How does a binder cover oily side chains on a helical surface without stranding the charged groups beside them? That is the problem posed by this four-helix bundle copper-binding protein from Bacillaceae, whose site mixes leucine, methionine and aromatic rings with lysine and glutamate. The binder is a nanobody, numbered sequentially along its chain rather than by an antibody scheme.

Target: MRHQSSSILVKANLLEECMNAFKYAAEVVEKGSHMKDELCLSCAEVCRTSAEECLLLTGSKEDPVYRMCLEYADLCEGLRHYVTEPKRRTGMRRSG

Starting nanobody: EVQLVESGGGLVQAGGSLRLSCVASGIIDRSTVMAWYRQPPGNERDWVATIIGGIALYADSVKGRFTVSRDNAKNTLYLQMNSLEPEDTATYYCWDFDRFIWGQGTLVTVSS

Folding the sequences together gives this model.
């Protein structure tokens, strides 16, 4: 039975969800998972949804938890751009 | 209980380089999310770089000029800053995502 009506406890849970989502997305990217794009986008969505829930709870975009959730969302999306892409350019050379 | 100690800040001319260090009192390993932030005078704190596992992420404004790295043997996080510009003037903070702890910061001033 959940009785967490305190805004302090709800915000702590939202921040924890964002942190865990980011750590999971980072793990997926480092392993080179075939599903990395989908998982990173899903984790970013968790973080953005958490930010919106914080905003609905507090009414303030100045709330530190709101801002941190958005930072986690941006980090999750940034992970998608981190990965090495196959090189298709001819003439790539290892020696000078 | 700030257990992150930054060092390496100072006054440097534009175009110069600095290397910041952040010594952690606890073990930093692959699972620890660490970051650098900076706060320019009179402005809000800006994200600079984040490292977890073998992944490093950078803000667009510093990509190609700054490099974050870590030395597990020394529990130390580094920020190598090259091609410094006056806009890089800020107090630089080391941040531990797991413990929600800031360092005390180290001031970097880039003069023209």
């Amino acid at each position: 039975m959940r009785h967490q009506s305190s805004s302090i406890l709800v915000k702590a849970n939202l921040l924890e969800e964002c942190m865990n989502a980011f750590k999971y997305a980072a793990e997926v990217v480092e392993k080179g998972s075939h599903m990395k794009d989908e998982l990173c986008l899903s984790c970013a969505e968790v973080c953005r949804t958490s930010a919106e829930e914080c905003l609905l709870l507090t009414g303030s975009k100045e709330d530190p938890v709101y801002r941190m959730c958005l930072e986690y969302a941006d980090l999750c999306e940034g992970l998608r751009h981190y990965v090495t892409e196959p090189k298709r350019r001819t003439g790539m050379r290892r020696s000078g | 209980e700030v257990q992150l100690v930054e060092s390496g800040g100072g006054l440097v001319q534009a175009g110069g380089s600095l290397r910041l260090s952040c010594v952690a009192s606890g073990i930093i390993d692959r699972s620890t999310v660490m970051a650098w932030y900076r706060q320019p005078p009179g402005n809000e704190r800006d994200w600079v770089a984040t490292i977890i596992g073998g992944i490093a992420l950078y803000a667009d404004s510093v990509k190609g000029r700054f490099t974050v790295s870590r030395d597990n043997a020394k529990n130390t996080l580094y920020l190598q800053m090259n091609s410094l510009e006056p806009e890089d003037t800020a107090t630089y903070y080391c941040w531990d995502f797991d413990r929600f702890i800031w360092g005390q910061g180290t001031l970097v001033t880039v003069s023209s």

Nothing here is measured in a lab: every structure and every outcome is a computed prediction.

At the start, the binder's CDR2 loop lies across target F22, A26, L79 and Y82, while CDR3 reaches target L15, Y72 and L75. Binder R30, E44 and D98 form salt bridges with target E30, R67 and K23, respectively. All mutations are in the binder, and each mutant is compared with the parent, the best design so far.

## Mutant 1: S31D, G54N, I55E

S31 in CDR1 grazes target K23. In CDR2, G54 makes backbone hydrogen bonds to target E30 and Y82, and I55 packs against target A26, V29, E30, L79 and Y82. When these mutations enter the parent, predicted binding is greatly weakened, and no reliable pose emerges. A carboxylate at 55, among hydrocarbon and beside target E30, is a plausible cause, though it is not tested alone.

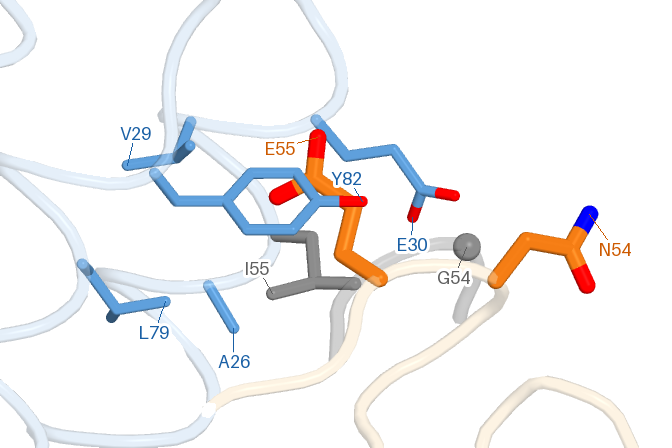
I55E and G54N, overlaid on the parent's pose near target A26, V29, E30, L79 and Y82, with old side chains gray, new ones orange and target residues blue. The close-ups each come from a single predicted structure, whose polar contacts are dashed; the text goes by what most predictions agree on, which may be fewer bonds.

## Mutant 2: G53Y, G54F

G53 in CDR2 only brushes target E30, and G54 bonds to target E30 and Y82 through its backbone. The binder bearing both rings is predicted to stick about as well as the parent. Y53 lies against target A26, E27 and E30, while F54 keeps only the bond to target Y82. Added packing may offset the lost bond. The parent stays.

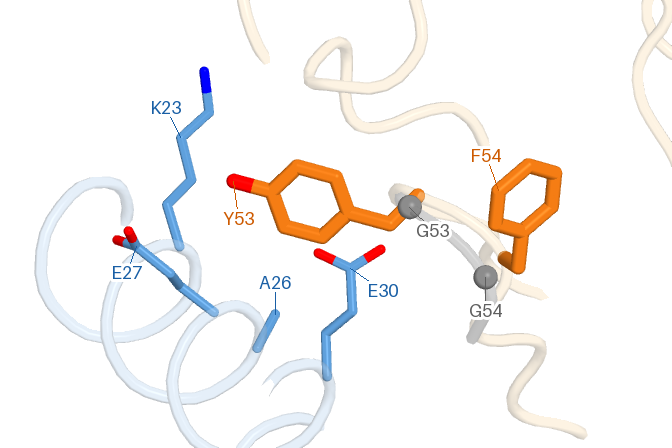
G53Y and G54F beside target K23, A26, E27 and E30.

## Mutant 3: I55W

I55 rests on the patch between target A26, V29, L79 and Y82. If I55W is made, binding is likely to be far poorer. The model cannot place the binder with confidence. Tryptophan is hydrophobic too, so the inferred problem is the size and shape of its rigid rings.

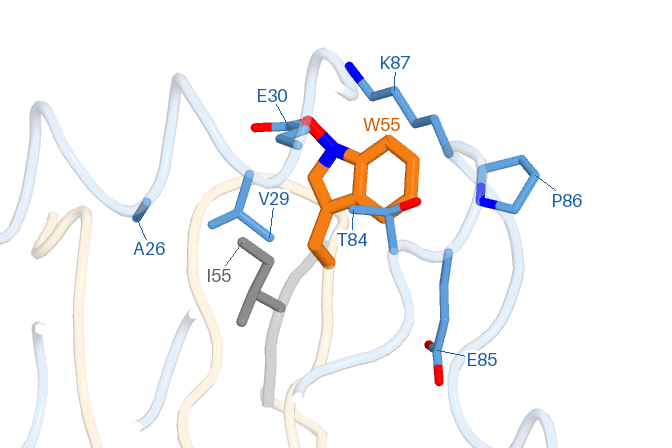
I55W with target A26, V29, E30 and T84 through K87.

## Mutant 4: L57W, W95Y, F97R

L57 in CDR2 touches target F22, L79 and Y82. In CDR3, W95 skims target M68, and F97 packs against target Y72 and L75. This mutant's modelled hold on the target is much weaker, and its pose is uncertain. Crowding at 57 or a charge on the nonpolar surface beneath 97 could each be responsible.

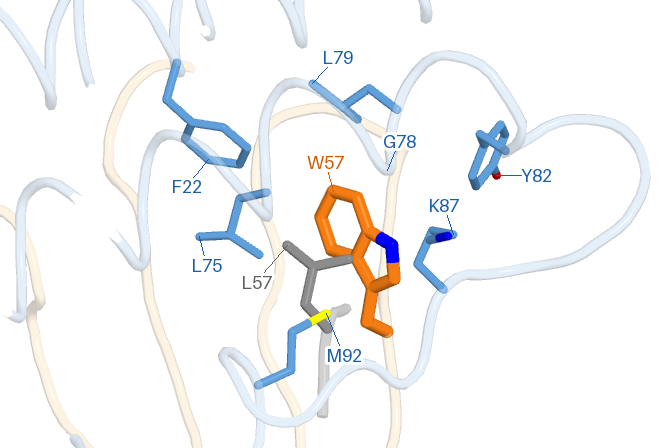
L57W among target F22, L75, G78, L79 and Y82.

## Mutant 5: R30F

Binder R30, in CDR1, forms a salt bridge with target E30. With R30F, predicted binding goes down sharply, leaving no trustworthy pose. Phenylalanine offers a carboxylate neither charge nor a hydrogen-bond donor, which suggests that this ion pair helps anchor the nanobody.

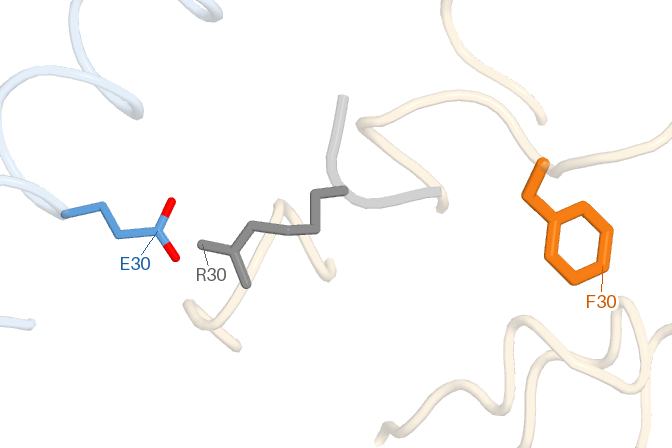
R30F, overlaid on the parent's pose next to target E30.

## Mutant 6: I55H

I55 meets mostly nonpolar atoms around target V29, L79 and Y82. By the model's reckoning, the I55H mutant is a far weaker binder than the parent. Its placement is unresolved. A flat, polar imidazole is probably a poor substitute for branched hydrocarbon here.

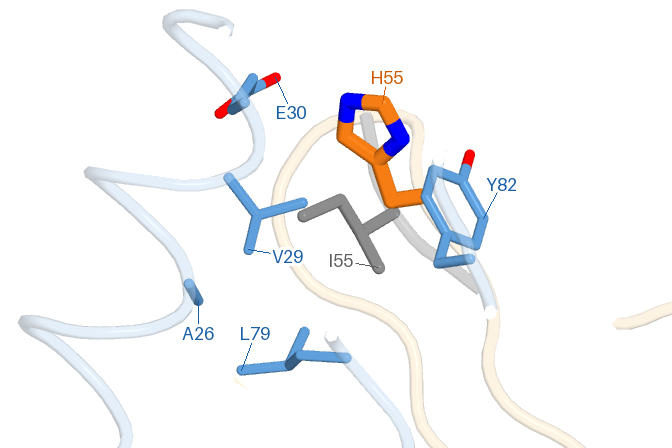
I55H, overlaid on the parent's pose near target A26, V29, E30, L79 and Y82.

## Mutant 7: R30P, L57V

R30 pairs with target E30, and L57 covers target F22, L79 and Y82. When both mutations are introduced, computed binding is severely weakened, with no dependable pose. Losing the arginine may be enough, as mutant 5 suggests, so little can be concluded about the shorter valine at 57.

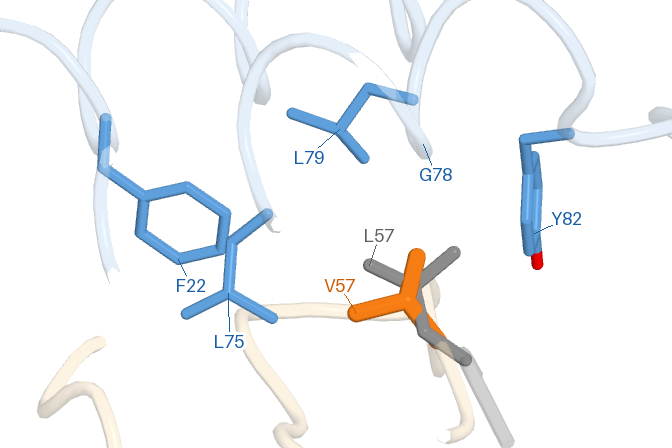
L57V near target F22, L75, G78, L79 and Y82.

## Mutant 8: G54I

G54 reaches target E30 and Y82 using only its backbone. The binder bearing G54I is expected to stick about as well as the parent. I54 packs against target E30 in place of those hydrogen bonds, and the salt bridge from binder E44 to target R67 disappears. Neither loss seems decisive, and the parent stays.

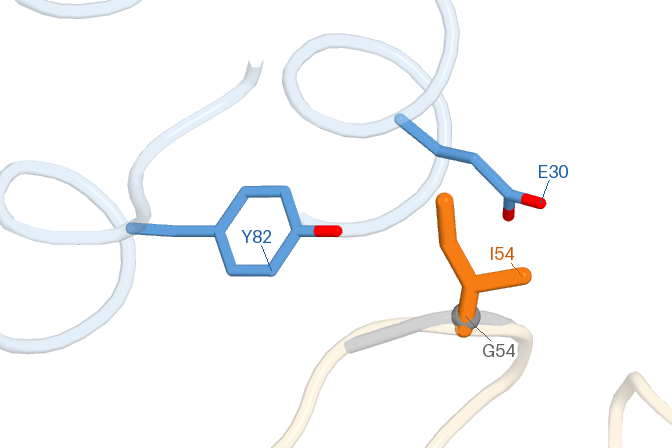
G54I beside target E30 and Y82.

## Mutant 9: T50V, I55F

T50 in CDR2 touches target F22, while I55 sits by target V29, L79 and Y82. If these mutations are made, binding is likely to be much poorer. No convincing pose is found. Valine is close to threonine in shape, so suspicion falls on another ring at 55, although the effects cannot be separated.

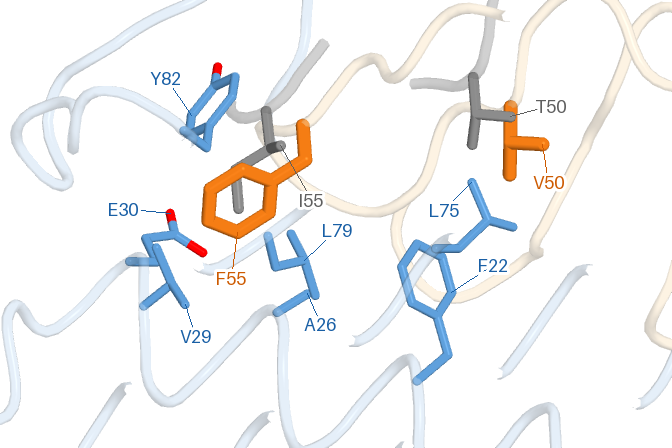
I55F and T50V with target F22, A26, V29, E30, L75, L79 and Y82.

## Mutant 10: R30H, I55V, F97I

R30 pairs with target E30, I55 packs around target L79 and Y82, and F97 covers target Y72 and L75. This mutant's predicted hold is far weaker, and its position on the target is unclear. Histidine is short and mostly neutral, so a broken salt bridge could explain the drop without implicating either of the other mutations.

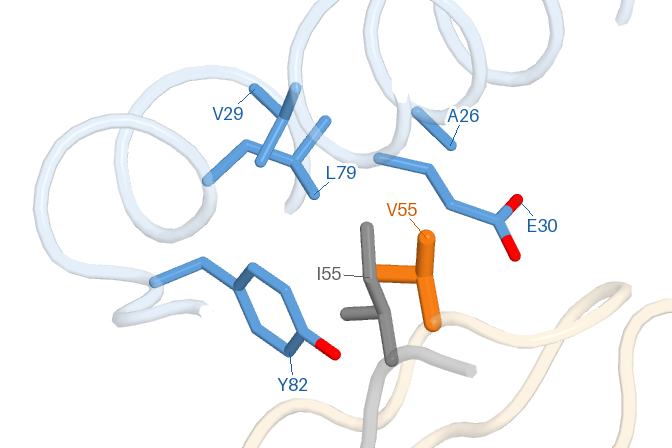
I55V near target A26, V29, E30, L79 and Y82.

## Mutant 11: G54H

The backbone of G54 hydrogen-bonds to target E30 and Y82. With G54H, predicted binding goes down steeply, and the model settles on no firm pose. Phenylalanine and isoleucine are both accommodated here, so bulk is an unlikely cause. The contacts do not explain this result.

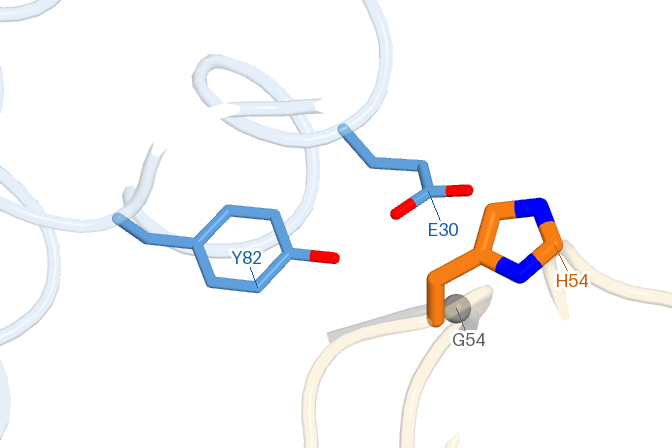
G54H beside target E30 and Y82.

## Mutant 12: G54N

G54, with its bonds to target E30 and Y82, now receives the asparagine from mutant 1 alone. By the model's reckoning, this is about as good a binder as the parent. N54 keeps the backbone bonds and adds a side-chain bond to target E30, but the binder's E44 bridge and some packing by T50 and L57 are lost. The parent stays, and the drop in mutant 1 probably involves S31D or I55E.

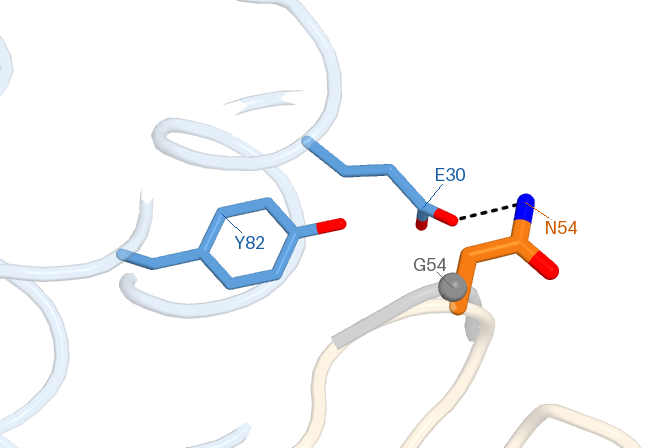
G54N beside target E30 and Y82.

## Mutant 13: A56D

A56 in CDR2 makes only glancing contact with target Y82. When A56D is introduced, predicted binding is improved. D56 hydrogen-bonds to that tyrosine, while binder I55 loses touch with target A26. The new polar contact at the rim of the site plausibly accounts for the gain. This mutant becomes the parent.

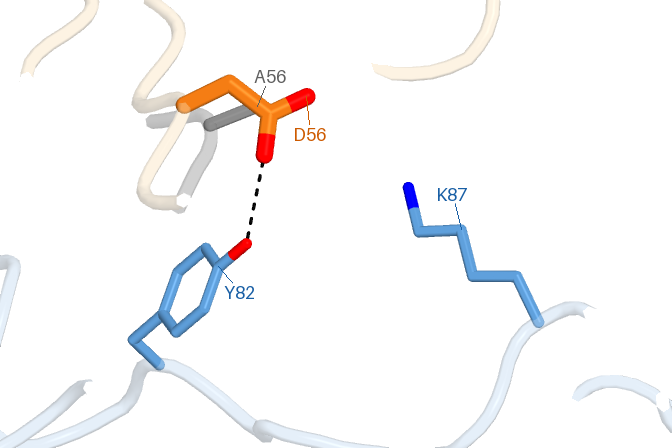
A56D with target Y82 and K87.

## Mutant 14: I52L, F97L, D98L

I52 in CDR2 packs against target F22, K23 and A26. In this parent, F97 covers target M68, Y72 and L75, while D98 touches target M19 and pairs with target K23. The binder bearing these leucines is predicted to stick far worse, with no credible pose. Removing a salt bridge and an aromatic face may both contribute, as may reshaping position 52.

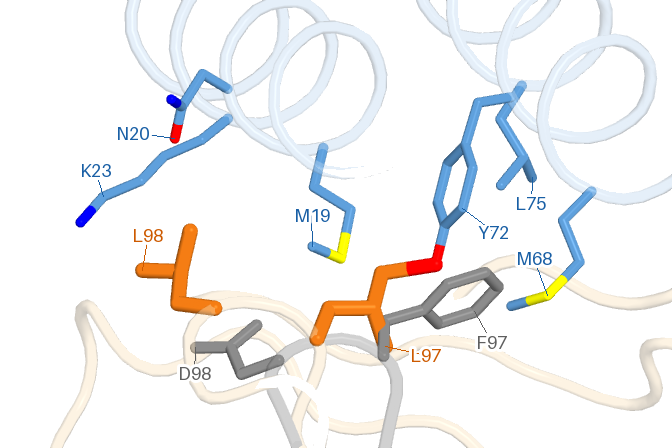
F97L and D98L near target M19, K23, M68, Y72 and L75.

## Mutant 15: I55A

I55 now packs against target E30 and Y82. If I55A is made, binding is likely to be far poorer. The pose again becomes uncertain. A lone methyl group presumably leaves too much space unfilled, so this position appears to have a lower size limit as well as an upper one.

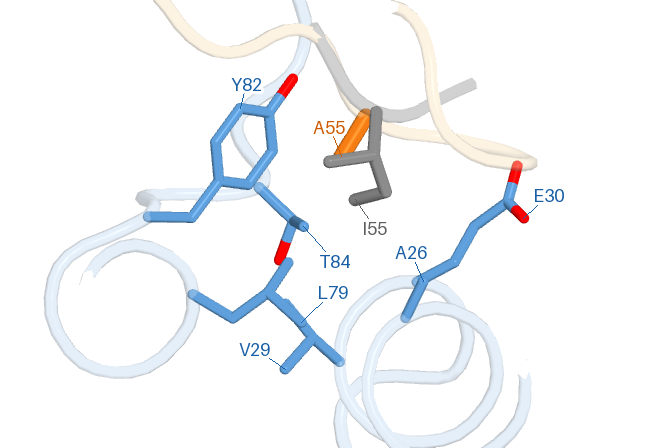
I55A, overlaid on the parent's pose near target A26, V29, E30, L79 and Y82.

## Mutant 16: V33I, F97W

V33 in CDR1 touches target F22 and K23, and F97 lies on target M68, Y72 and L75. In this mutant, the modelled hold on the target is stronger. The pose shifts, and I33 also reaches target M19. W97 packs against target L15, M19, M68 and Y72, and hydrogen-bonds to that tyrosine, as does binder T50. Larger side chains probably fill this nonpolar stretch better, though neither mutation can take sole credit. Both pass into the new parent.

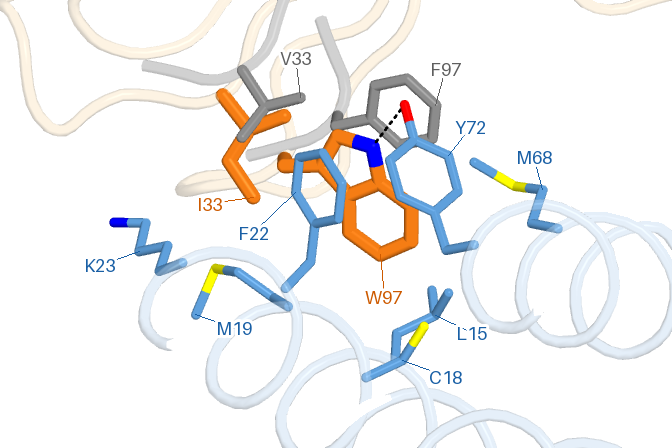
F97W and V33I among target L15, M19, F22, K23, M68 and Y72.

## Mutant 17: I55V, D56A, F100M

In this parent, I55 touches target V29, E30, L79 and Y82, D56 hydrogen-bonds to target Y82, and F100 in CDR3 rests on target L15 and E16. With these mutations, predicted binding goes up, and the pose shifts again. V55 still contacts target E30 and Y82, A56 gives up the hydrogen bonds, and M100 bridges target L15 and M68. Binder T50 trades its bond to target Y72 for packing on target L75, and the E44 bridge is lost.

Flexible methionine may suit its nonpolar neighbours, while valine preserves isoleucine's branched shape, but no mutation is isolated. All are carried forward, undoing A56D.

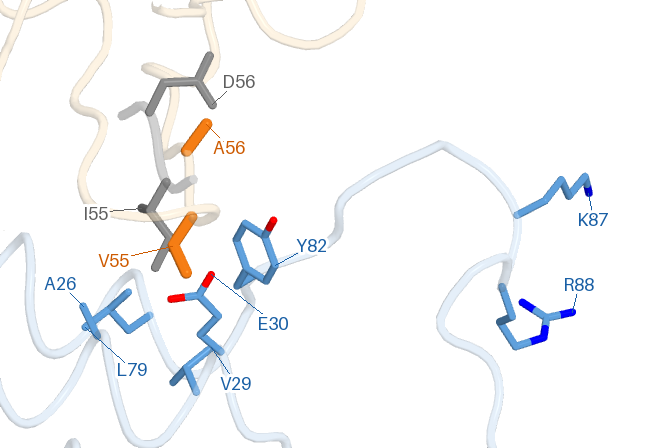
I55V and D56A near target A26, V29, E30, L79, Y82 and K87.

## Mutant 18: I33V, M100V

I33 packs against target F22 and K23, and M100 spans target L15 and M68. By the model's reckoning, this mutant is a weaker binder than the parent. V33 keeps the same partners, but V100 reaches only target M68. Losing target L15 is a likely cost, although reduced bulk at 33 may also matter. The parent stays.

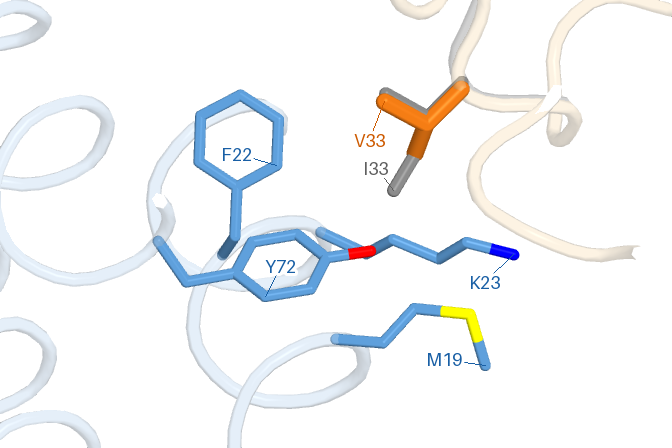
I33V with target M19, F22, K23 and Y72.

## The final design

Mutant 17 is the best design overall, differing from the start by V33I, I55V, F97W and F100M. It is predicted to bind far better than the starting nanobody, and its interface is modelled with confidence.

Final nanobody: EVQLVESGGGLVQAGGSLRLSCVASGIIDRSTIMAWYRQPPGNERDWVATIIGGVALYADSVKGRFTVSRDNAKNTLYLQMNSLEPEDTATYYCWDWDRMIWGQGTLVTVSS

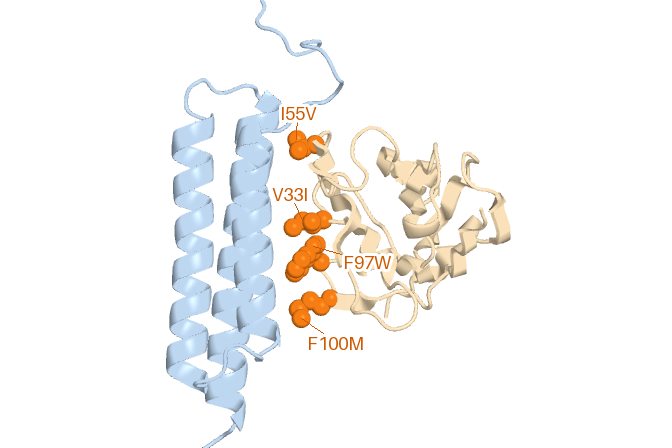
The final complex, with the target pale blue, the binder pale orange and side chains that differ from the start as orange spheres.

## What the target wants

The predictions favor a hydrophobic centre bordered by matched charges. Binder I33, T50, I52 and L57 gather around target F22, and binder W47, T50 and L57 cover target L75. At the CDR3 end, the preferred design places a large aromatic at 97 against target M68, E71 and Y72, and a long nonpolar side chain at 100 between target L15 and M68. Both preferences come from combined mutations.

Position 55, beside target E30 and Y82, appears to need a medium, branched aliphatic residue: isoleucine, or valine in the final context. Rings, glutamate and alanine all accompany large predicted losses there.

At the border, the predictions favor keeping binder R30 opposite target E30 and, on less direct evidence, binder D98 opposite target K23. Binder Y37 retains its hydrogen bond to target E71, whereas the E44 bridge looks dispensable and aspartate at 56 is helpful in one setting but optional. Position 54 accepts several side chains without predicted gain, though histidine is best avoided. The computed results also discourage giving up the arginine at 30, replacing the ring at 97 with a charged or smaller side chain, and shortening positions 33 and 100 together.